# Reading a nanobody interface, residue by residue

The starting design was a 113-residue nanobody (VHH) that the model could not place with confidence on its target, a host attachment protein from Methylomarinum.

Target sequence: MYKTWVITAESSQARFFTVPSKKEPLVQIQELLNPASKIHESELTSDLPGRTSTSGPNGNKHAKEPQVSPKEQATITFAKKIAEKVEKARGQGELEQLILVSPPKFLGLLRDNLSDQAKKMVIQSLDKNLVGQNEANIRKHLF

Starting nanobody: DVQLQASGGGSVQAGGSLRLSCVASQNVDDFISMGWYRQVPGSQRERVALIFFRSTTYAGSVEGRFTISRDNAKNSIYLQMNNLKPEDSAVYYCRAFVGGAYWGQGTQVTVSS

Co-folded model of the target and the binder:
Amino acid sequence: MYKTWVITAESSQARFFTVPSKKEPLVQIQELLNPASKIHESELTSDLPGRTSTSGPNGNKHAKEPQVSPKEQATITFAKKIAEKVEKARGQGELEQLILVSPPKFLGLLRDNLSDQAKKMVIQSLDKNLVGQNEANIRKHLF
Amino acid sequence: DVQLQASGGGSVQAGGSLRLSCVASQNVDDFISMGWYRQVPGSQRERVALIFFRSTTYAGSVEGRFTISRDNAKNSIYLQMNNLKPEDSAVYYCRAFVGGAYWGQGTQVTVSS
């Protein structure tokens, strides 16, 4: 089992690869899609949550931070899902070195959701969106 | 199995220099990553310097003072340590990664003020 992963990801899609050697092509092992990447805004317009709680929190809601949009929340949730996959592989001993390839904002979300132990496995990061690239082109950016 | 042999440690005054060597049993180009870690008793090993593909990275505490390099003809990597400080005193280990980690024996570096 190869214990080095490349994850190329952005807010709608993540692709996971193993690195067999410096000479062999990357091998895709998984792809995740963000379900909300298919949500049209018309489907979101009637979905103001009913008031989250009507009791007592009116004063608390005055101090409440600005609410993120449903799309932003789905992006955060997607980053958490990616981080969960990383943590599971780390805990099972299947992952020891991690390379992250992602645009700056989503890369920050990924890092924010990684455990301290998983962060230590990150040996390189690239501020690029390579999700749509084939394995050979992704590999060229690592070399 | 990968065999790694580290050497070059010793005692030196603060501000001095040392060069660590690590010889591998196979071509160092075959490793996904290779580098140097250090450990002070009672602490975890910390990454000091790493070669990964074309990239090198350094711990912030050594950046600008330490330089990792390799010599493929000798199956070796090196750590040039300049302007050494007492805080650099530790056992230094080389590590190679090719589907799992392989460690060399430690070499002691002691820096006196």

Nothing was measured in a laboratory: all structures were predicted, and each effect was judged from the computed interface. Numbering runs sequentially along each chain, without an antibody scheme. Each design was made from and compared with the working design, the best so far, and its mutations were kept only if it improved on that.

## The CDR2 and CDR3 loops

The first design paired F53M in CDR2 with G100E in CDR3, for a predicted loss. It replaced an aromatic ring with a flexible chain and added a negative charge. Neither it nor its parent had a dependable pose, so contacts could not explain the difference.

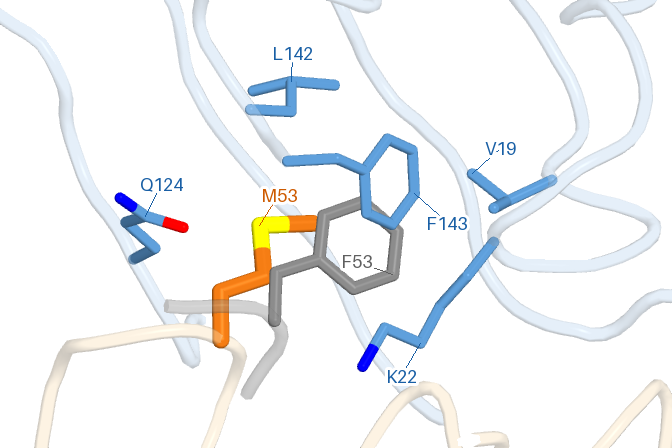
F53M near target Val19, Lys22 and Phe143, with the old side chain in gray, the new one in orange and target residues in blue. Here and below, any dashes link polar atoms that lie close in one sampled model; a bond that most other predictions lack is treated as absent in the text.

With R54L in CDR2 and F97Y in CDR3, the modelled interface deteriorated. The binder gave up a positive charge and acquired a hydroxyl on an aromatic ring, and its placement remained uncertain.

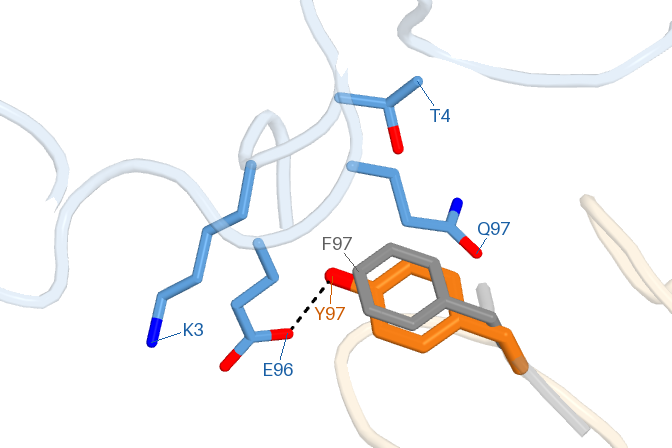
F97Y with target Lys3, Glu96 and Gln97.

Two CDR2 mutations, F52L and R54Y, also produced a predicted loss. Together they shifted an aromatic ring two positions along the loop and removed a charge, without settling the nanobody on the target.

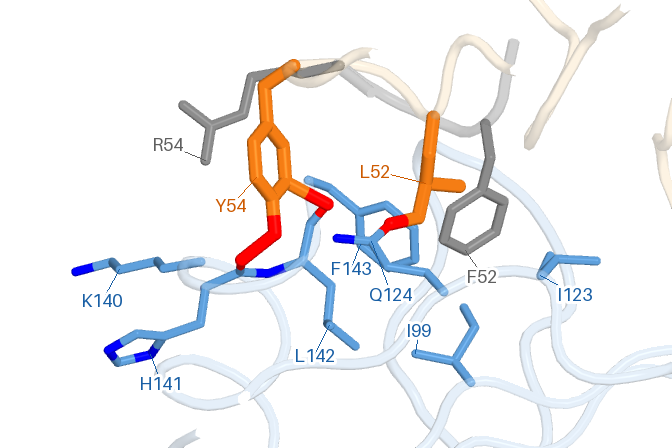
F52L and R54Y with target Ile99, Ile123 and Phe143.

F53L with R54K made the modelled interface deteriorate. These were milder changes, keeping one position hydrophobic and the other positive, but again there was no reliable pose to interpret.

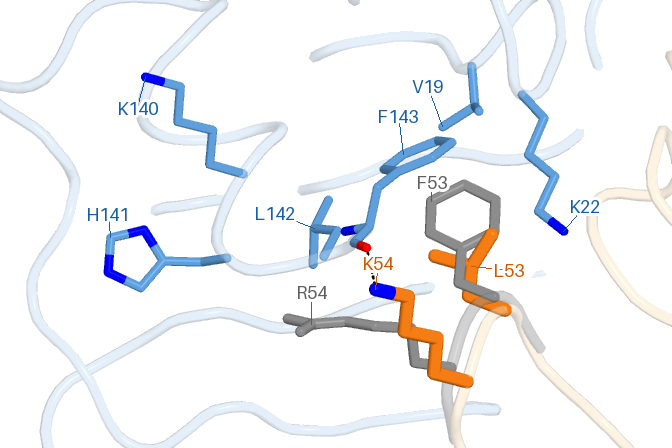
F53L and R54K with target Val19, Lys22 and Phe143.

S55N in CDR2 and G99R in CDR3 brought a predicted gain and were carried into the working design. A pose could now be read: binder Asn55 brushed target Gln124 and Leu142, while binder Arg99 grazed the target's N-terminal Met1, Tyr2 and Lys3. Replacing glycine adds reach and restricts the backbone, which may have helped, but the contacts were light and neither mutation was tested alone.

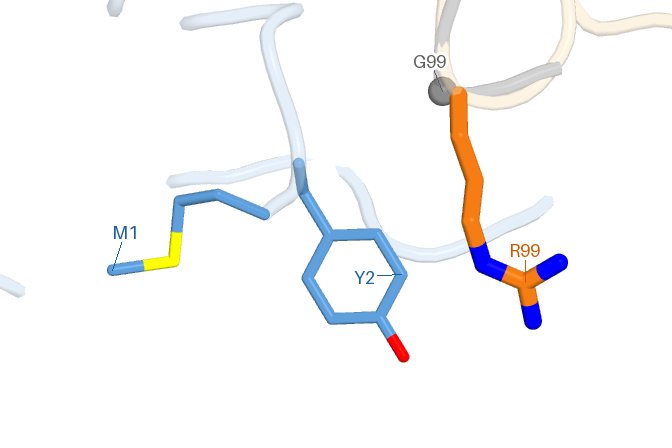
G99R with target Met1 and Tyr2.

Adding F53V in CDR2 and V98L in CDR3 gave a large predicted gain, and this became the working design. Binder Phe53 had rested against target Lys22 and Phe143, whereas the smaller valine kept only Phe143. Binder Val98 had lacked a steady partner, but the longer leucine reached target Ser21.

Elsewhere, binder Ile32 gained packing against target Val19. In the framework, Gln44 lost a hydrogen bond to target Lys120, and Arg47 lost packing against target Ile123. This suggested that the nanobody had reseated itself, though the credit could not be divided between the mutations.

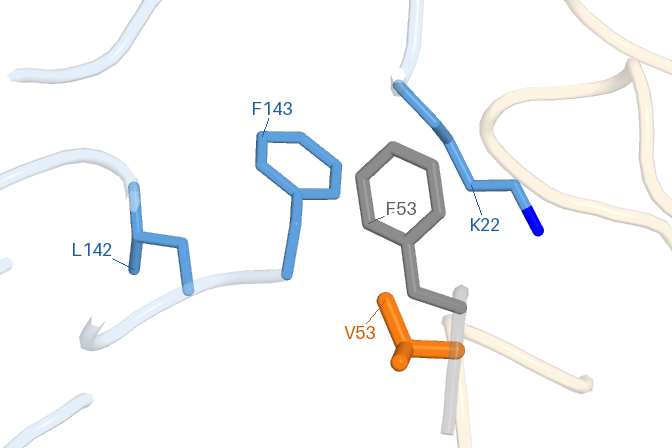
F53V with target Lys22, Leu142 and Phe143.

## CDR1 and the surfaces around target Ser21 and Phe143

I32V in CDR1, combined with R99Y, led to a large predicted loss. Binder Val32 retained isoleucine's partners, target Thr4, Val19 and Ser21. Binder Tyr99 kept arginine's packing on target Tyr2, added packing on Pro20 and Glu24, and formed hydrogen bonds to Glu24 and, backbone to backbone, to Lys3 and Pro20. Binder Asp30 also gained a salt bridge with target Lys23. These extra contacts left the result unexplained: a busier interface need not be a better one.

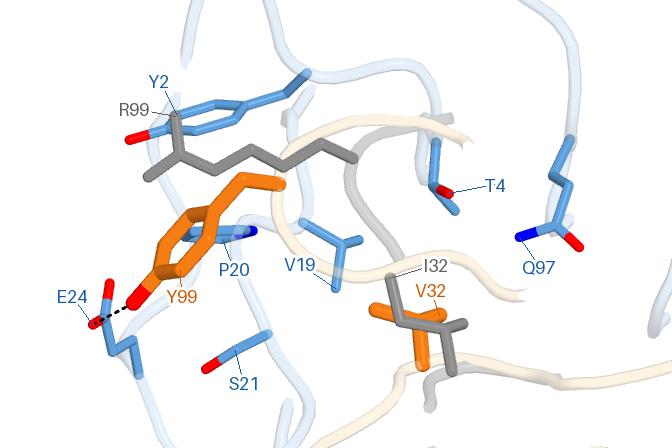
I32V and R99Y with target Tyr2, Val19, Pro20 and Glu24.

The modelled interface deteriorated sharply with I32Q and V53D, and no dependable pose remained. Binder Ile32 had packed against target Thr4, Val19 and Ser21, and binder Val53 against target Phe143. Polar and charged groups are costly to strip of water, so glutamine and aspartate probably suited these largely nonpolar contacts poorly.

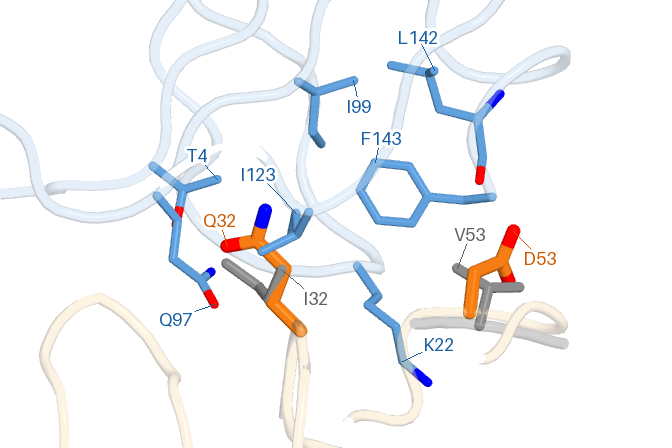
I32Q and V53D, laid onto the earlier design's pose, with target Thr4, Lys22 and Phe143.

A large predicted loss followed F31M in CDR1 and F52W in CDR2. Binder Met31 only skimmed target Lys22, as phenylalanine had. Binder Trp52 kept all of Phe52's partners, target Ile99, Ile123, Gln124 and Phe143, and added a hydrogen bond to Gln124, as did binder Asn55. Binder Asp30 formed a salt bridge with target Lys23, while binder Arg95 traded its hydrogen bond to target Gln97 for a salt bridge with Glu96. The bulkier ring may have nudged the pose, but the contacts gave no clear cause.

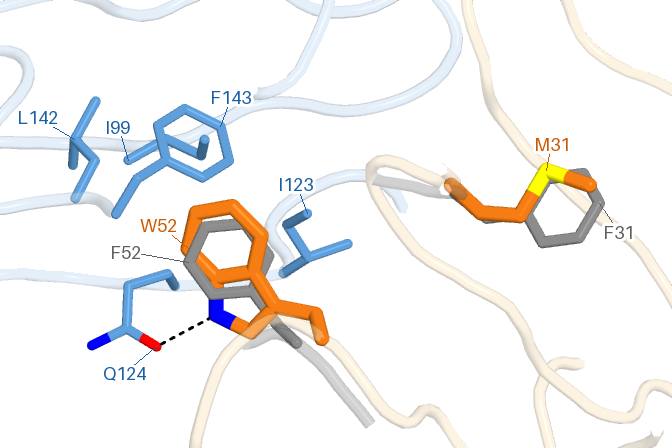
The F52W and F31M design, with target Ile99, Ile123, Gln124 and Phe143.

D29W in CDR1 and F97L in CDR3 caused a large predicted loss, and the placement became uncertain. Binder Asp29 had held target Lys22 through a salt bridge and a backbone hydrogen bond, and uncharged tryptophan could not replace the bridge. Binder Phe97 had lain against target Lys3, Glu96 and Gln97, whose side-chain carbons can pack on a flat ring. Either change could have been responsible.

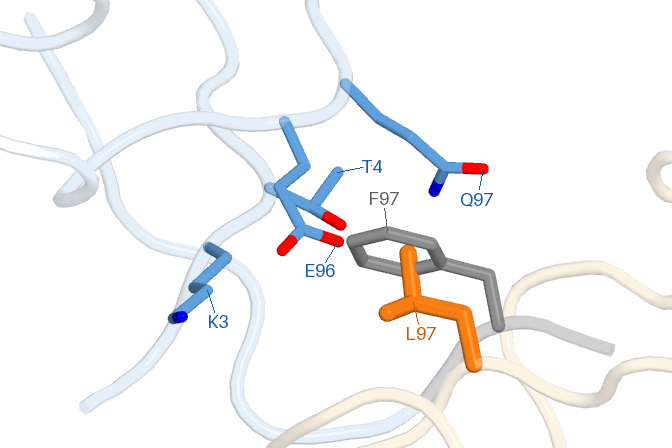
F97L with target Lys3, Glu96 and Gln97.

## CDR2 and the patch around target Ile123

When F52L was paired with R99I, the modelled interface deteriorated greatly. Binder Leu52 reached only target Ile123, giving up Ile99, Gln124 and Phe143. Binder Ile99 lost arginine's packing on target Tyr2 and merely brushed Met1 and Lys3. Both replacements appeared too short, despite new packing between binder Val53 and target Lys22.

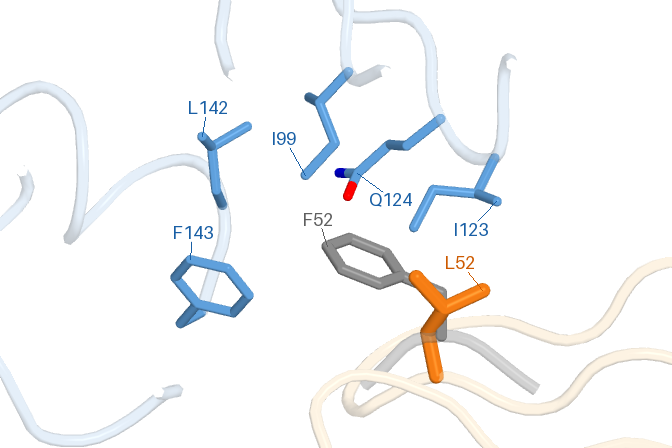
F52L with target Ile99, Ile123, Gln124 and Phe143.

D30T in CDR1 with F52I likewise gave a large predicted loss. Binder position 30 had no steady partner before or after. Binder Ile52 kept target Ile123 and Gln124 but missed Ile99 and Phe143, and binder Phe97 lost target Lys3. Binder Val53 gained packing on target Lys22, and binder Arg54 a hydrogen bond to the backbone of target Lys140. Taken with the leucine and tryptophan designs, this suggested that phenylalanine's particular size and shape suited the hydrophobic patch.

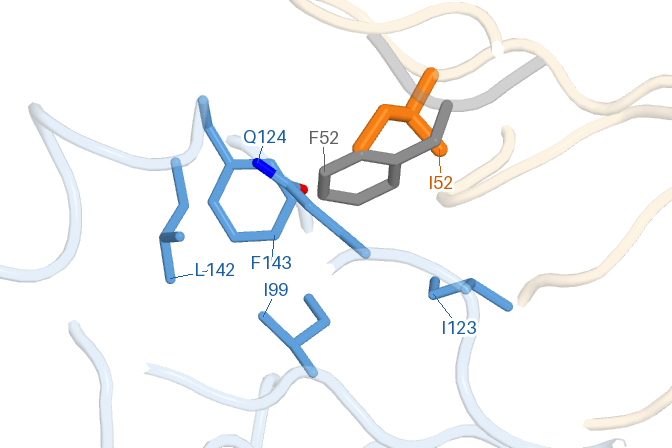
F52I with target Ile99, Ile123, Gln124 and Phe143.

For V53Y with R99Y, the result was a large predicted loss. Binder Tyr53 lay against target Lys22 as well as Phe143, just as Phe53 once had. Binder Tyr99 packed on target Tyr2 like arginine, while binder Leu98 lost target Ser21. A ring at position 53 may have favored the earlier seating, although R99Y had already appeared in another large loss.

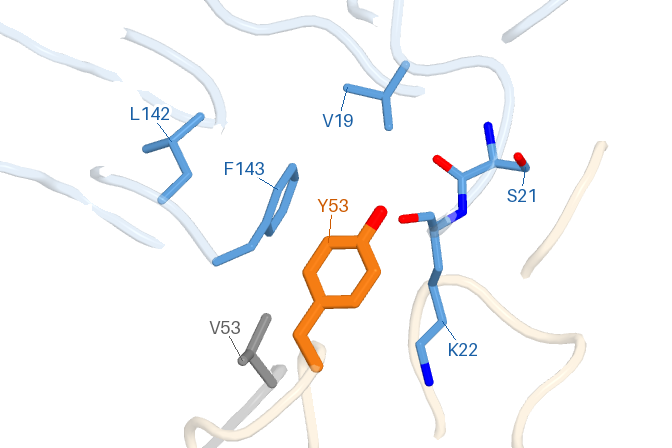
V53Y with target Ser21, Lys22 and Phe143.

D29E with V53A left the modelled interface essentially unchanged, and the working design was retained. Binder Glu29 kept the backbone hydrogen bond to target Lys22 but not the salt bridge, and binder Ala53 still packed on target Phe143. Unless the two effects cancelled, the bridge was dispensable and a methyl group sufficed at position 53.

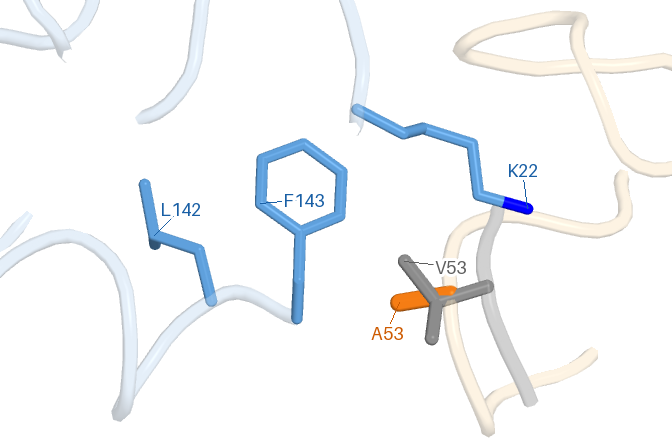
V53A with target Lys22, Leu142 and Phe143.

## The residues facing target Ile123, Ser21 and Gln97

L50I in CDR2 and L98I in CDR3 made the modelled interface deteriorate substantially. Binder position 50 lost its packing on target Ile123, and position 98 exchanged target Ser21 for glancing contacts with Thr4 and Pro20. Isoleucine has the same atoms as leucine but branches nearer the backbone, so shape probably mattered beyond hydrophobicity.

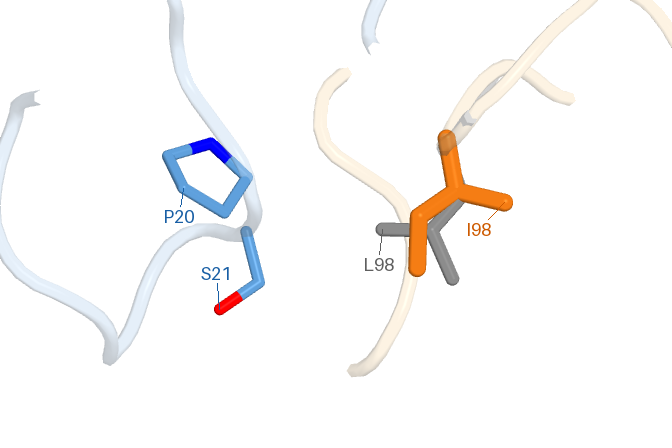
L98I with target Pro20 and Ser21.

S33N in CDR1 and L50H together gave a large predicted loss, leaving no trustworthy pose. Binder Ser33 had hydrogen-bonded to target Gln97, and binder Leu50 had packed on target Ile123. Asparagine may have been too long for that bond, or histidine too polar for its hydrophobic neighbor.

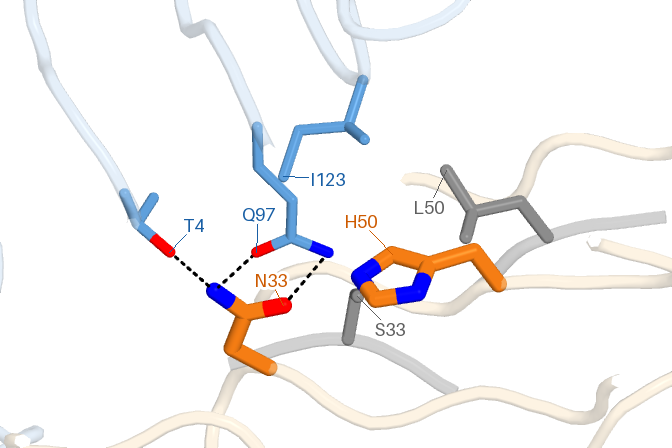
S33N and L50H with target Thr4, Gln97 and Ile123.

With F31Y in CDR1 and G100N in CDR3, the modelled interface deteriorated severely, and the nanobody could no longer be placed reliably. Binder Phe31 had only grazed target Lys22, and binder Gly100 target Glu96, so the contacts explained little. Glycine may have permitted a loop shape that asparagine disfavored.

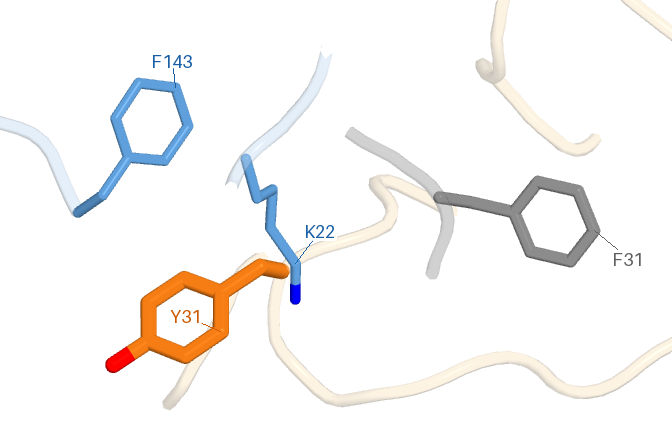
F31Y, laid onto the earlier design's pose, with target Lys22 and Phe143.

## What the target wanted from a binder

The best design overall carried F53V, S55N, V98L and G99R. It showed a large predicted gain over the start, with a confidently modelled interface.

Final nanobody: DVQLQASGGGSVQAGGSLRLSCVASQNVDDFISMGWYRQVPGSQRERVALIFVRNTTYAGSVEGRFTISRDNAKNSIYLQMNNLKPEDSAVYYCRAFLRGAYWGQGTQVTVSS

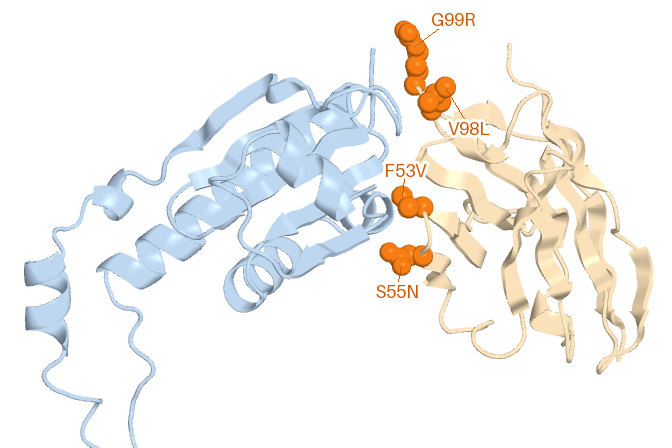
The final complex, with the target in pale blue, the binder in pale orange and side chains that differ from the start as orange spheres.

Because mutations came in pairs, preferences at single positions remained inferences. In CDR2, the predictions favored Phe52 across target Ile99, Ile123, Gln124 and Phe143, Leu50 against target Ile123, and a small nonpolar residue, valine or alanine, at position 53 against target Phe143. In CDR3, they favored Phe97 against target Lys3, Glu96 and Gln97, Leu98 at target Ser21, and the long Arg99 at target Tyr2. In CDR1, they favored Ile32 against target Thr4, Val19 and Ser21.

Polar contacts completed the modelled interface. Binder Ser33 and Arg95 hydrogen-bonded to target Gln97, and framework Arg47 to the backbone of target Lys120 and Val122. Either acidic residue served at binder position 29 beside target Lys22, which also lay near the like charge of framework Arg70.

The predictions argued against polar replacements at binder positions 32, 50 and 53, a bulky ring at 53, resizing Phe52, and replacing Gly100. Above all, they favored side chains of the fitting shape over those that simply added contacts.